Client: The target is a Cro/C1-type HTH DNA-binding domain-containing protein from Flavobacterium.

Target sequence: MQSELDNIKETLTERIRILFMEQHNGNKLQFAKKVGCDEKTLRLVFDKNQGMTMNLFFKIAHALKVEPSELIKDLKIDFENDI

Starting antibody Fv, each chain numbered sequentially: VH: QVQLVQSGAEVRKPGASVKVSCKASGDTSRTQSISWVRQAPGQGLEWMGSIVPTFGTTAYAQKFQGRVTITADESTSTAYMELSSLRSEDTAIYYCARANPKSFAFDSWGKGTLVTVSS VL: DIQMTQSPSTLSASIGDRVTITCRASEGVENYLAWYQQKPGKAPKLLIYKASNLESGAPSRFSGSGSGTDFTLTISSLQPDDFATYYCQQGGFGPFTFGGGTKLEIK

The predicted pose of the binder on its target:
């Protein structure tokens, strides 16, 4: 379960990281302002694979101008290894 | 590992356009940024722009803004770079490369496509 | 855009030498710094990512150090296969940018 959750978080974070690079040229402070969060919060998500709240997730999707459904599209959860 | 296969060498006259392809194969299941990097004879490496094929979003170096168009076809796992209004100084080897989403280093490179612009 | 200043532009060395190449960023890039090796007629090949991590398959005589603005690539004992051009690249802040390159030649 925990390794699957880490994989899911990493995949979502990779999608967000790539999109933010495209739109903000890697400027974490500028992106944090647009999202409405601390730059430290983004660093924990991007660099430490910290999970994000649903509120933060929707704020990020809004800031990236991407439908939330597109960010999680085709995200696979494999529960077979948990049994 | 991602393998990047580029289209063959091109010759163009000044003022024309060229379109170079880059087909990705191997481990392409994760979201990728495909970048184009050029190298003029005897010169260094110069990033031109990138695309995230999953979302169709692009970024361009300011030097090339307005002359370069980067596109992708997800069904064929192929990215394209088109450079217009060609000049003799656009003669270069054009590489495609994949940026690793964790490090933003280019961990996979195509072999390059020589584009020669001559009258 | 972050400017990457690489030095020296050309370096002559002998087999067995310890070689050091430096790269300076105009603004801090944390550890988002990569090093590439390029031989004539070939694509660049990633050696070091995130300043100090050796890429899989790269020889252990290569090492990277530094953070922020000042970075170093070291070859502990130069081998014949190491005569090439080396580039640094920052990848975390603004457009990706490369250093001007260091050509490593046989002395």
């Amino acid at each position: 379960m925990q390794s699957e959750l880490d994989n899911i978080k990493e995949t979502l974070t990779e999608r967000i990281r790539i999109l933010f690079m495209e739109q903000h040229n890697g400027n974490k402070l500028q992106f944090a302002k647009k999202v409405g969060c601390d730059e430290k919060t983004l660093r924990l998500v991007f660099d430490k694979n910290q999970g994000m709240t649903m509120n933060l997730f929707f704020k990020i999707a809004h800031a990236l101008k991407v439908e939330p459904s597109e960010l999680i599209k085709d995200l696979k959860i494999d529960f077979e290894n948990d049994i | 590992q991602v393998q990047l296969v580029q289209s063959g060498a091109e010759v163009r006259k000044p003022g024309a356009s060229v379109k170079v392809s880059c087909k990705a194969s191997g481990d392409t299941s994760r979201t990728q940024s495909i970048s184009w990097v050029r190298q003029a004879p005897g010169q260094g490496l110069e990033w031109m722009g990138s695309i995230v094929p999953t979302f169709g979003t692009t970024a361009y170096a300011q030097k090339f803004q307005g002359r370069v168009t980067i596109t992708a076809d997800e069904s064929t796992s192929t990215a394209y770079m088109e450079l217009s209004s060609l000049r003799s100084e656009d003669t270069a080897i054009y590489y495609c490369a994949r940026a690793n989403p964790k490090s933003f280093a280019f961990d996979s490179w195509g072999k390059g496509t020589l584009v020669t612009v001559s009258s | 855009d972050i400017q990457m200043t690489q030095s020296p532009s050309t370096l002559s060395a002998s087999i067995g030498d310890r070689v050091t190449i430096t790269c300076r960023a105009s603004e801090g890039v944390e550890n988002y710094l990569a090093w590439y090796q390029q031989k004539p007629g070939k694509a660049p090949k990633l050696l070091i990512y995130k300043a100090s991590n050796l890429e899989s398959g790269a020889p252990s005589r290569f090492s990277g150090s530094g953070s922020g603005t000042d970075f170093t690539l070291t070859i502990s004992s130069l081998q014949p296969d190491d005569f090439a051009t080396y580039y640094c690249q920052q990848g975390g802040f603004g457009p990706f940018t490369f250093g001007g390159g260091t050509k490593l030649e046989i002395k």

Consultant: All structures here are predicted, and each binding outcome comes from scoring those models rather than from measurement.

Client: What does light F96->W do?

Consultant: The variant is inferior by the score. Neither it nor the starting design settles into a reliable pose, so contacts cannot explain the difference. The starting design remains the parent.

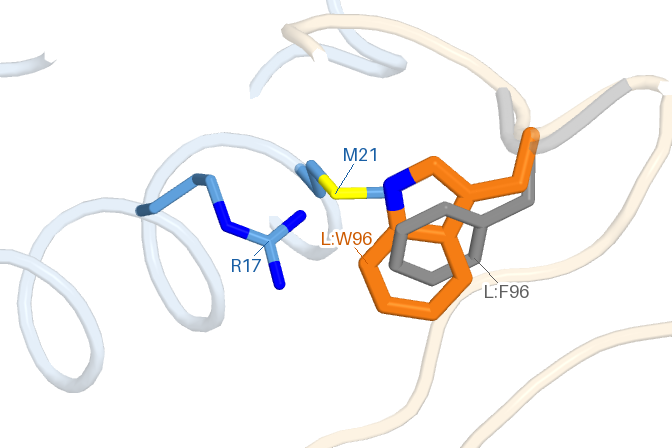
Light F96->W near target R17 and M21, with the old binder overlaid on the new pose; old side chains are gray, new ones orange and target residues blue. Throughout, dashed lines are the polar contacts of just the one model drawn; some don't hold up in repeat predictions, and the text doesn't count them.

Client: What about heavy R30->S with heavy F104->E?

Consultant: Predicted affinity decreases, and the parent stays. The edits remove a positive charge from CDR-H1 and swap a CDR-H3 aromatic ring for an acid, but the pose is still too uncertain to interpret.

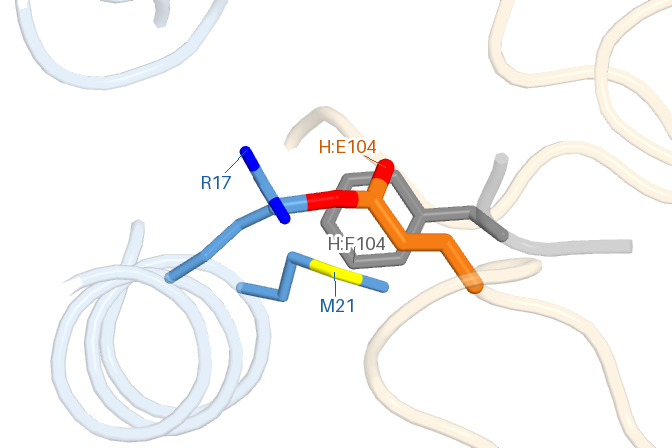
Heavy F104->E near target R17 and M21.

Client: And heavy T58->Y with light G92->T?

Consultant: This variant is predicted to bind worse and is dropped. Both side chains grow, in CDR-H2 and CDR-L3 respectively, without a dependable binding mode emerging.

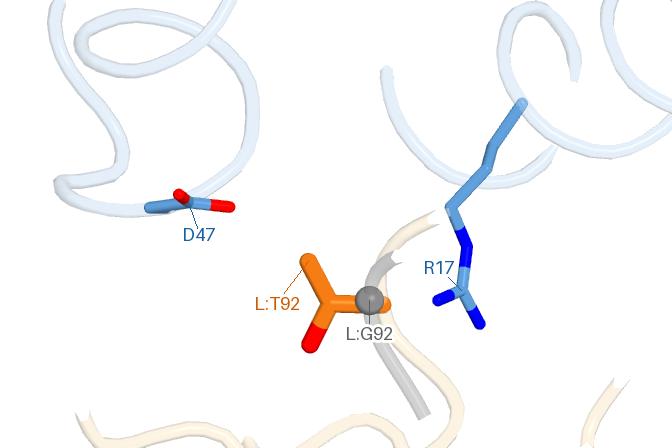
Light G92->T near target R17 and D47, with the old binder overlaid on the new pose.

Client: How does heavy A59->T with light G94->K fare?

Consultant: The modelled interface improves, making this the parent. A credible pose appears. Light K94 forms a salt bridge with target E22, packs against target M21 and N25, and shares a backbone-to-backbone hydrogen bond with N25. Heavy T59 hydrogen-bonds to the side chain and backbone of target E22. Both edits plausibly suit that acid, and their contributions cannot be separated here.

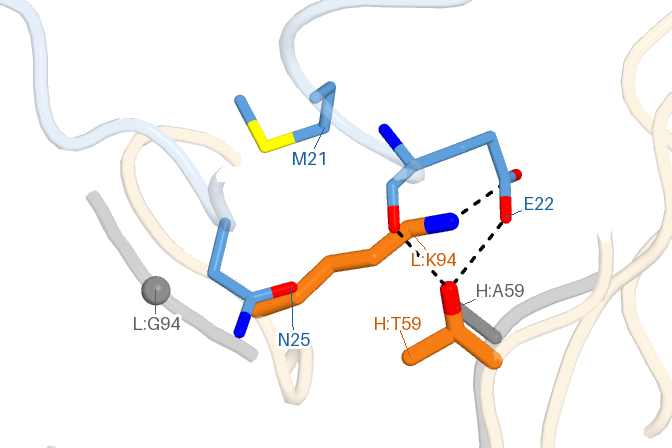
Light G94->K and heavy A59->T beside target M21, E22 and N25.

Client: What happens with heavy V52->E?

Consultant: Predicted affinity decreases sharply, so the parent stands. This CDR-H2 valine rests against target I18 and E22, whereas the variant has no reliable pose. An acid probably fits poorly between a hydrophobic side chain and another negative charge.

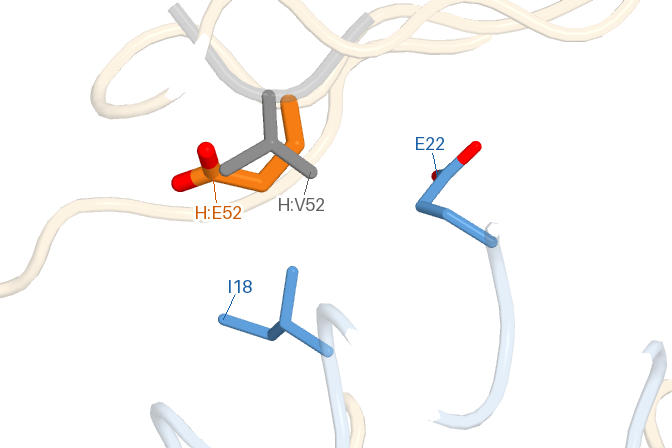
Heavy V52->E near target I18 and E22.

Client: Suppose we combine heavy T59->A and light F96->W?

Consultant: The variant is superior by the score, and both edits carry forward. Heavy A59 gives up the threonine's hydrogen bonds but still touches target E22, which gains a backbone hydrogen bond from heavy I51 and packing from heavy T57. Light W96 contacts target M21, as phenylalanine does, and light E30 gains a salt bridge to target R43. The same tryptophan scores worse in the starting design, so its effect may depend on context, or the gain may come from alanine.

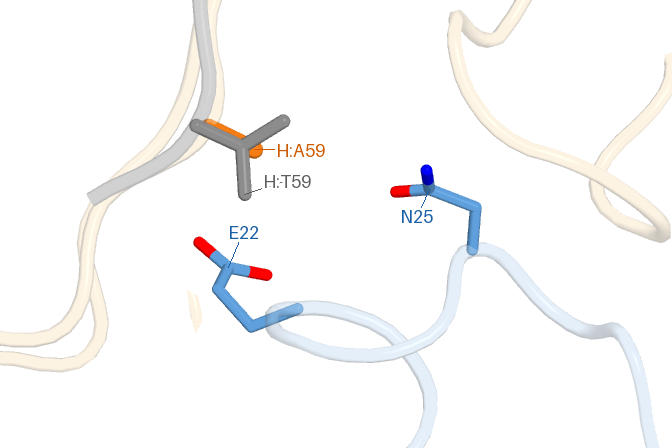
Heavy T59->A beside target E22 and N25.

Client: What of heavy S29->P with heavy T57->N?

Consultant: Predicted affinity increases, giving a new parent. Heavy N57 keeps the threonine's contact with target E22 and also reaches target Q23, a polar setting suited to an amide. Heavy position 29 makes no consistent target contact before or after. Proline might stiffen CDR-H1, but neither edit can be credited alone.

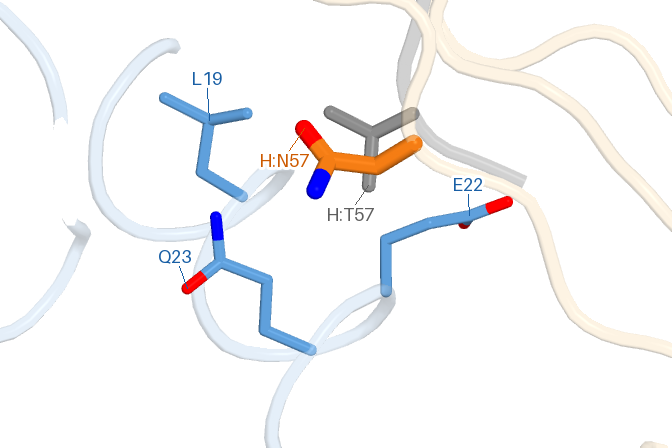
Heavy T57->N beside target L19, E22 and Q23.

Client: And heavy P101->L with light F93->P?

Consultant: The modelled interface deteriorates badly, and the pair is discarded. In the parent, heavy P101 lies against target E14 and I18 and its backbone hydrogen-bonds to target R17, while light F93 covers target G26. The variant's pose is uncertain. Removing one proline and adding another could reshape either CDR3 loop.

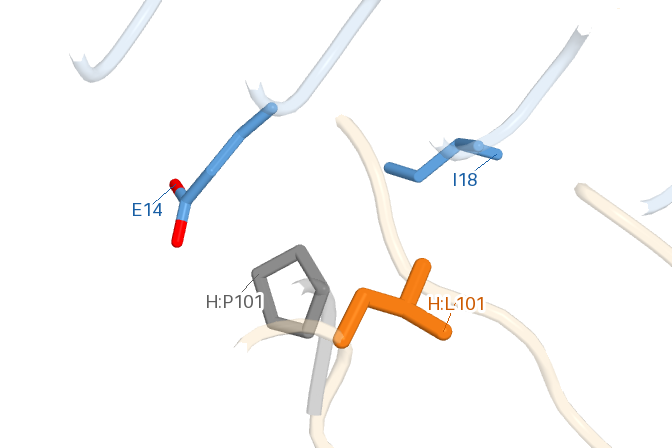
Heavy P101->L near target E14 and I18.

Client: How about heavy Q32->S with light K94->L?

Consultant: It is predicted to bind much worse, so the parent is kept. Leucine preserves packing on target M21 and N25 and a backbone hydrogen bond to N25, but cannot form the salt bridge to target E22. Heavy Q32 only grazes target I18, and serine makes no lasting contact. Heavy S33 gains a hydrogen bond to target E22, while heavy T31 loses target I18 and heavy N57 loses target E22. The missing charge is a likely cause, though it is not isolated.

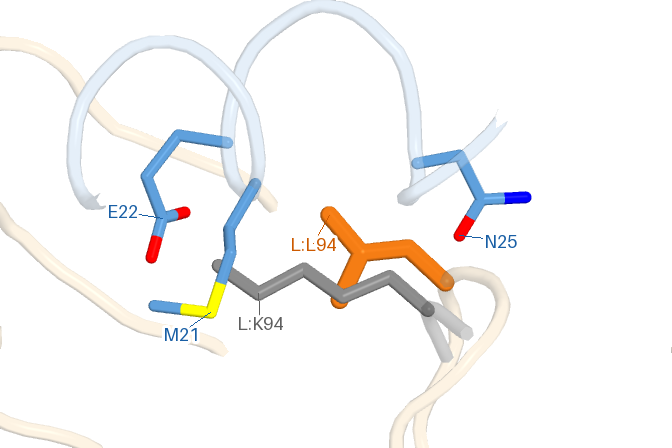
Light K94->L beside target M21, E22 and N25.

Client: What comes of heavy R30->Y with light Y32->F?

Consultant: The variant is far inferior by the score and is set aside. Heavy R30 forms a salt bridge with target E70 and packs against target R15 and K73 despite their like charge. Light Y32 only brushes target K28 and D47. No trustworthy pose survives the edits, perhaps because tyrosine cannot replace the salt bridge, although the lost light-chain hydroxyl could also matter.

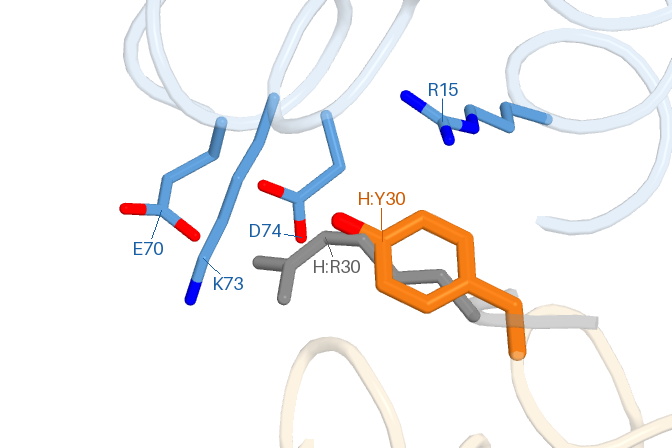
Heavy R30->Y near target R15, E70, K73 and D74.

Client: And heavy I51->P with heavy F104->W?

Consultant: Predicted affinity decreases steeply, and neither edit is kept. The backbone of heavy I51 hydrogen-bonds to target E22, and heavy F104 sits against target R17 and M21. The variant has no settled pose. Proline lacks a backbone NH to donate, and tryptophan may be too bulky, so either could be responsible.

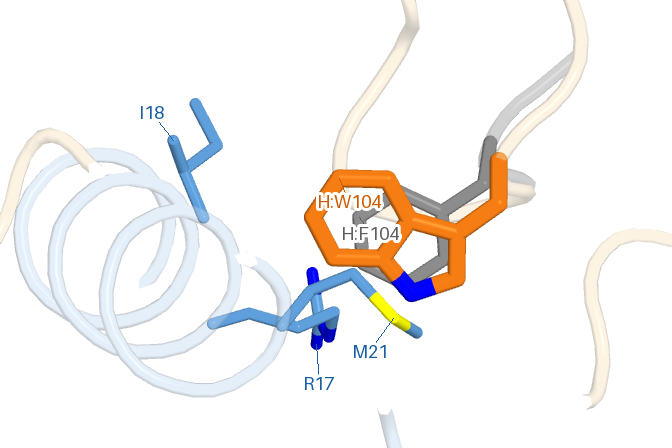
Heavy F104->W near target R17, I18 and M21, with the variant overlaid on the parent's pose.

Client: What does light F93->S do on its own?

Consultant: Predicted affinity is essentially unchanged, and the parent retains phenylalanine. Serine trades packing on target G26 for a hydrogen bond to the backbone of target N25. Light Y32 and the heavy K102 backbone gain hydrogen bonds to target R17, while light E30 comes near the like-charged target D47. The ring appears dispensable.

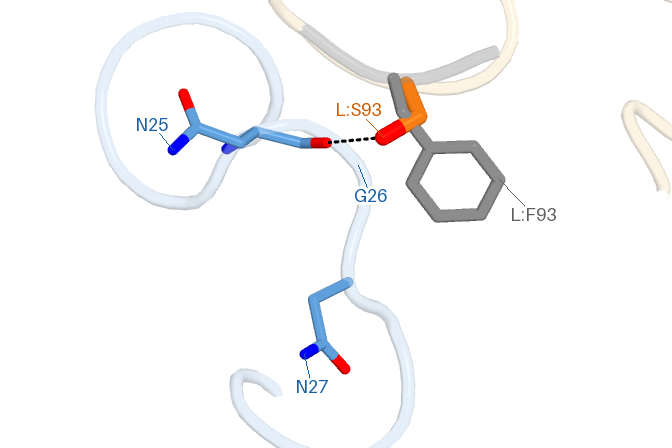
Light F93->S beside target N25, G26 and N27.

Client: And heavy N57->Y?

Consultant: The modelled interface deteriorates greatly, so asparagine stays. Tyrosine packs against target L19 and Q23 and hydrogen-bonds to Q23, but lacks asparagine's contact with target E22. These contacts do not readily explain so large a drop; the ring may be awkward to accommodate.

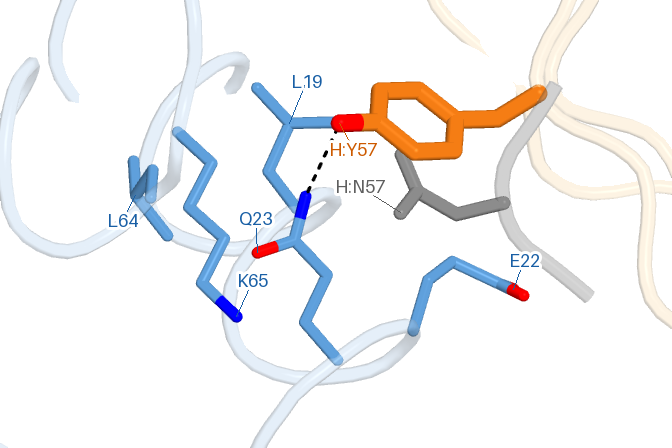
Heavy N57->Y among target L19, E22, Q23, L64 and K65.

Client: What about heavy I51->N with heavy V52->Q?

Consultant: This variant is predicted to bind far worse and goes no further. The parent uses these residues for a backbone hydrogen bond to target E22 and packing on target I18 and E22, and the variant cannot be placed reliably. Like the earlier glutamate, glutamine at heavy 52 may be too long and polar, though the neighbouring edit clouds that inference.

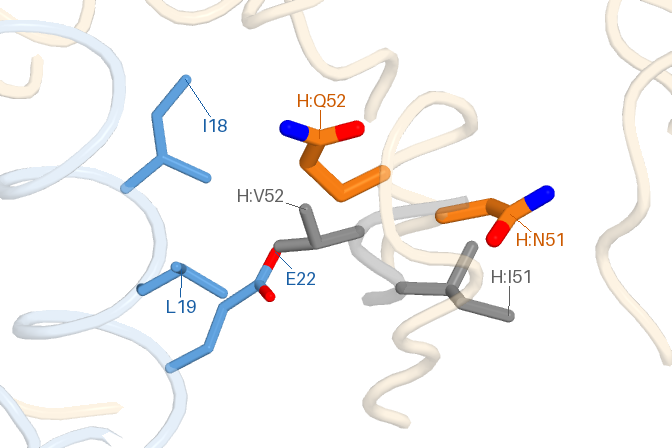
Heavy V52->Q and I51->N near target I18, L19 and E22.

Client: How does heavy T31->S fare?

Consultant: Predicted affinity increases greatly, and this becomes the parent. Threonine contacts target R15 and I18, while serine contacts target E14 and R15. Heavy S33 and F104 now pack against target I18, though light E30 sits near the like-charged target D47. Removing one methyl group may let the heavy loops settle more closely around that isoleucine.

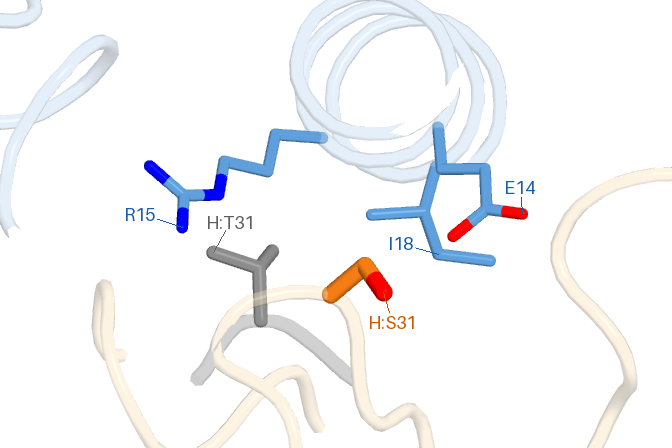
Heavy T31->S beside target E14, R15 and I18.

Client: What happens with heavy R30->K and light K94->Q?

Consultant: The variant is markedly inferior by the score, leaving the parent in place. Heavy R30 here both forms a salt bridge with target E70 and hydrogen-bonds to its backbone, while light K94 pairs with target E22. The edited pose is unreliable. Lysine keeps the charge but may not reproduce arginine's bonding, and glutamine, like leucine before it, removes the charge at light 94.

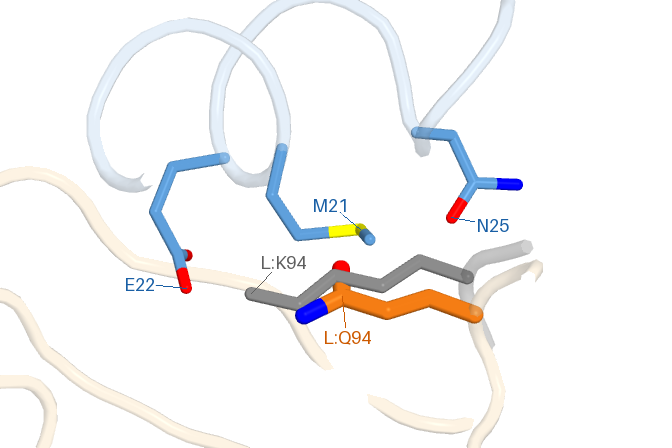
Light K94->Q near target M21, E22 and N25.

Client: And heavy R30->Y with heavy S50->T?

Consultant: The modelled interface deteriorates severely, and the parent is retained. Again no convincing pose remains. Tyrosine gives up arginine's charge pairing with target E70, and threonine's extra methyl could disturb the hydrogen bond from heavy S50 to target E22. Every replacement of heavy R30 scores worse, but always alongside another edit.

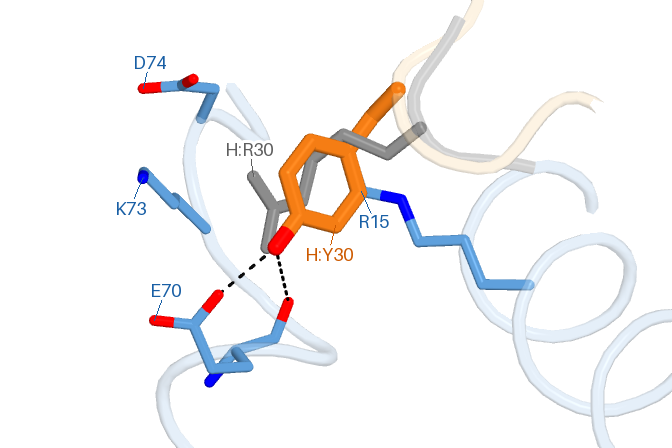
Heavy R30->Y near target R15, E70, K73 and D74.

Client: Which design is best overall?

Consultant: It carries heavy S29->P, T31->S and T57->N with light G94->K and F96->W. It has a confident modelled interface and is predicted to bind far better than the start.

Final sequence: VH: QVQLVQSGAEVRKPGASVKVSCKASGDTPRSQSISWVRQAPGQGLEWMGSIVPTFGNTAYAQKFQGRVTITADESTSTAYMELSSLRSEDTAIYYCARANPKSFAFDSWGKGTLVTVSS VL: DIQMTQSPSTLSASIGDRVTITCRASEGVENYLAWYQQKPGKAPKLLIYKASNLESGAPSRFSGSGSGTDFTLTISSLQPDDFATYYCQQGGFKPWTFGGGTKLEIK

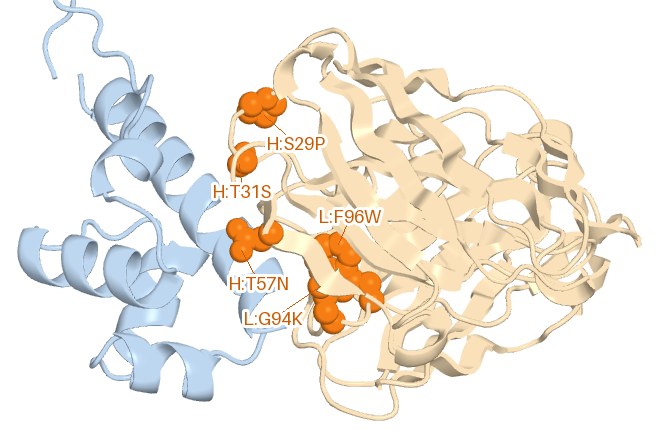
The final complex, with the target pale blue, the binder pale orange and side chains that differ from the start as orange spheres.

Client: What does this target want from a binder?

Consultant: The predictions favor close complementarity around target E22: a positive lysine at light 94, hydrogen bonds from heavy S50 and the heavy I51 backbone, and compact side chains at heavy 57 and 59. Target I18 and M21 suit mostly hydrophobic packing from heavy V52, P101 and F104 and light W96, with a small serine at heavy 31 apparently leaving room for it. Heavy F55 covers target L19 and V66.

Around this core, the models pair heavy R30 with target E70, heavy K102 with target E14, and light E30 with target K28 and R43. Light 93 accepts either phenylalanine or serine.

Single edits argue against an acid at heavy 52 and tyrosine at heavy 57. Paired edits suggest, less firmly, avoiding neutral residues at light 94, replacements for heavy R30 or P101, and proline at heavy 51.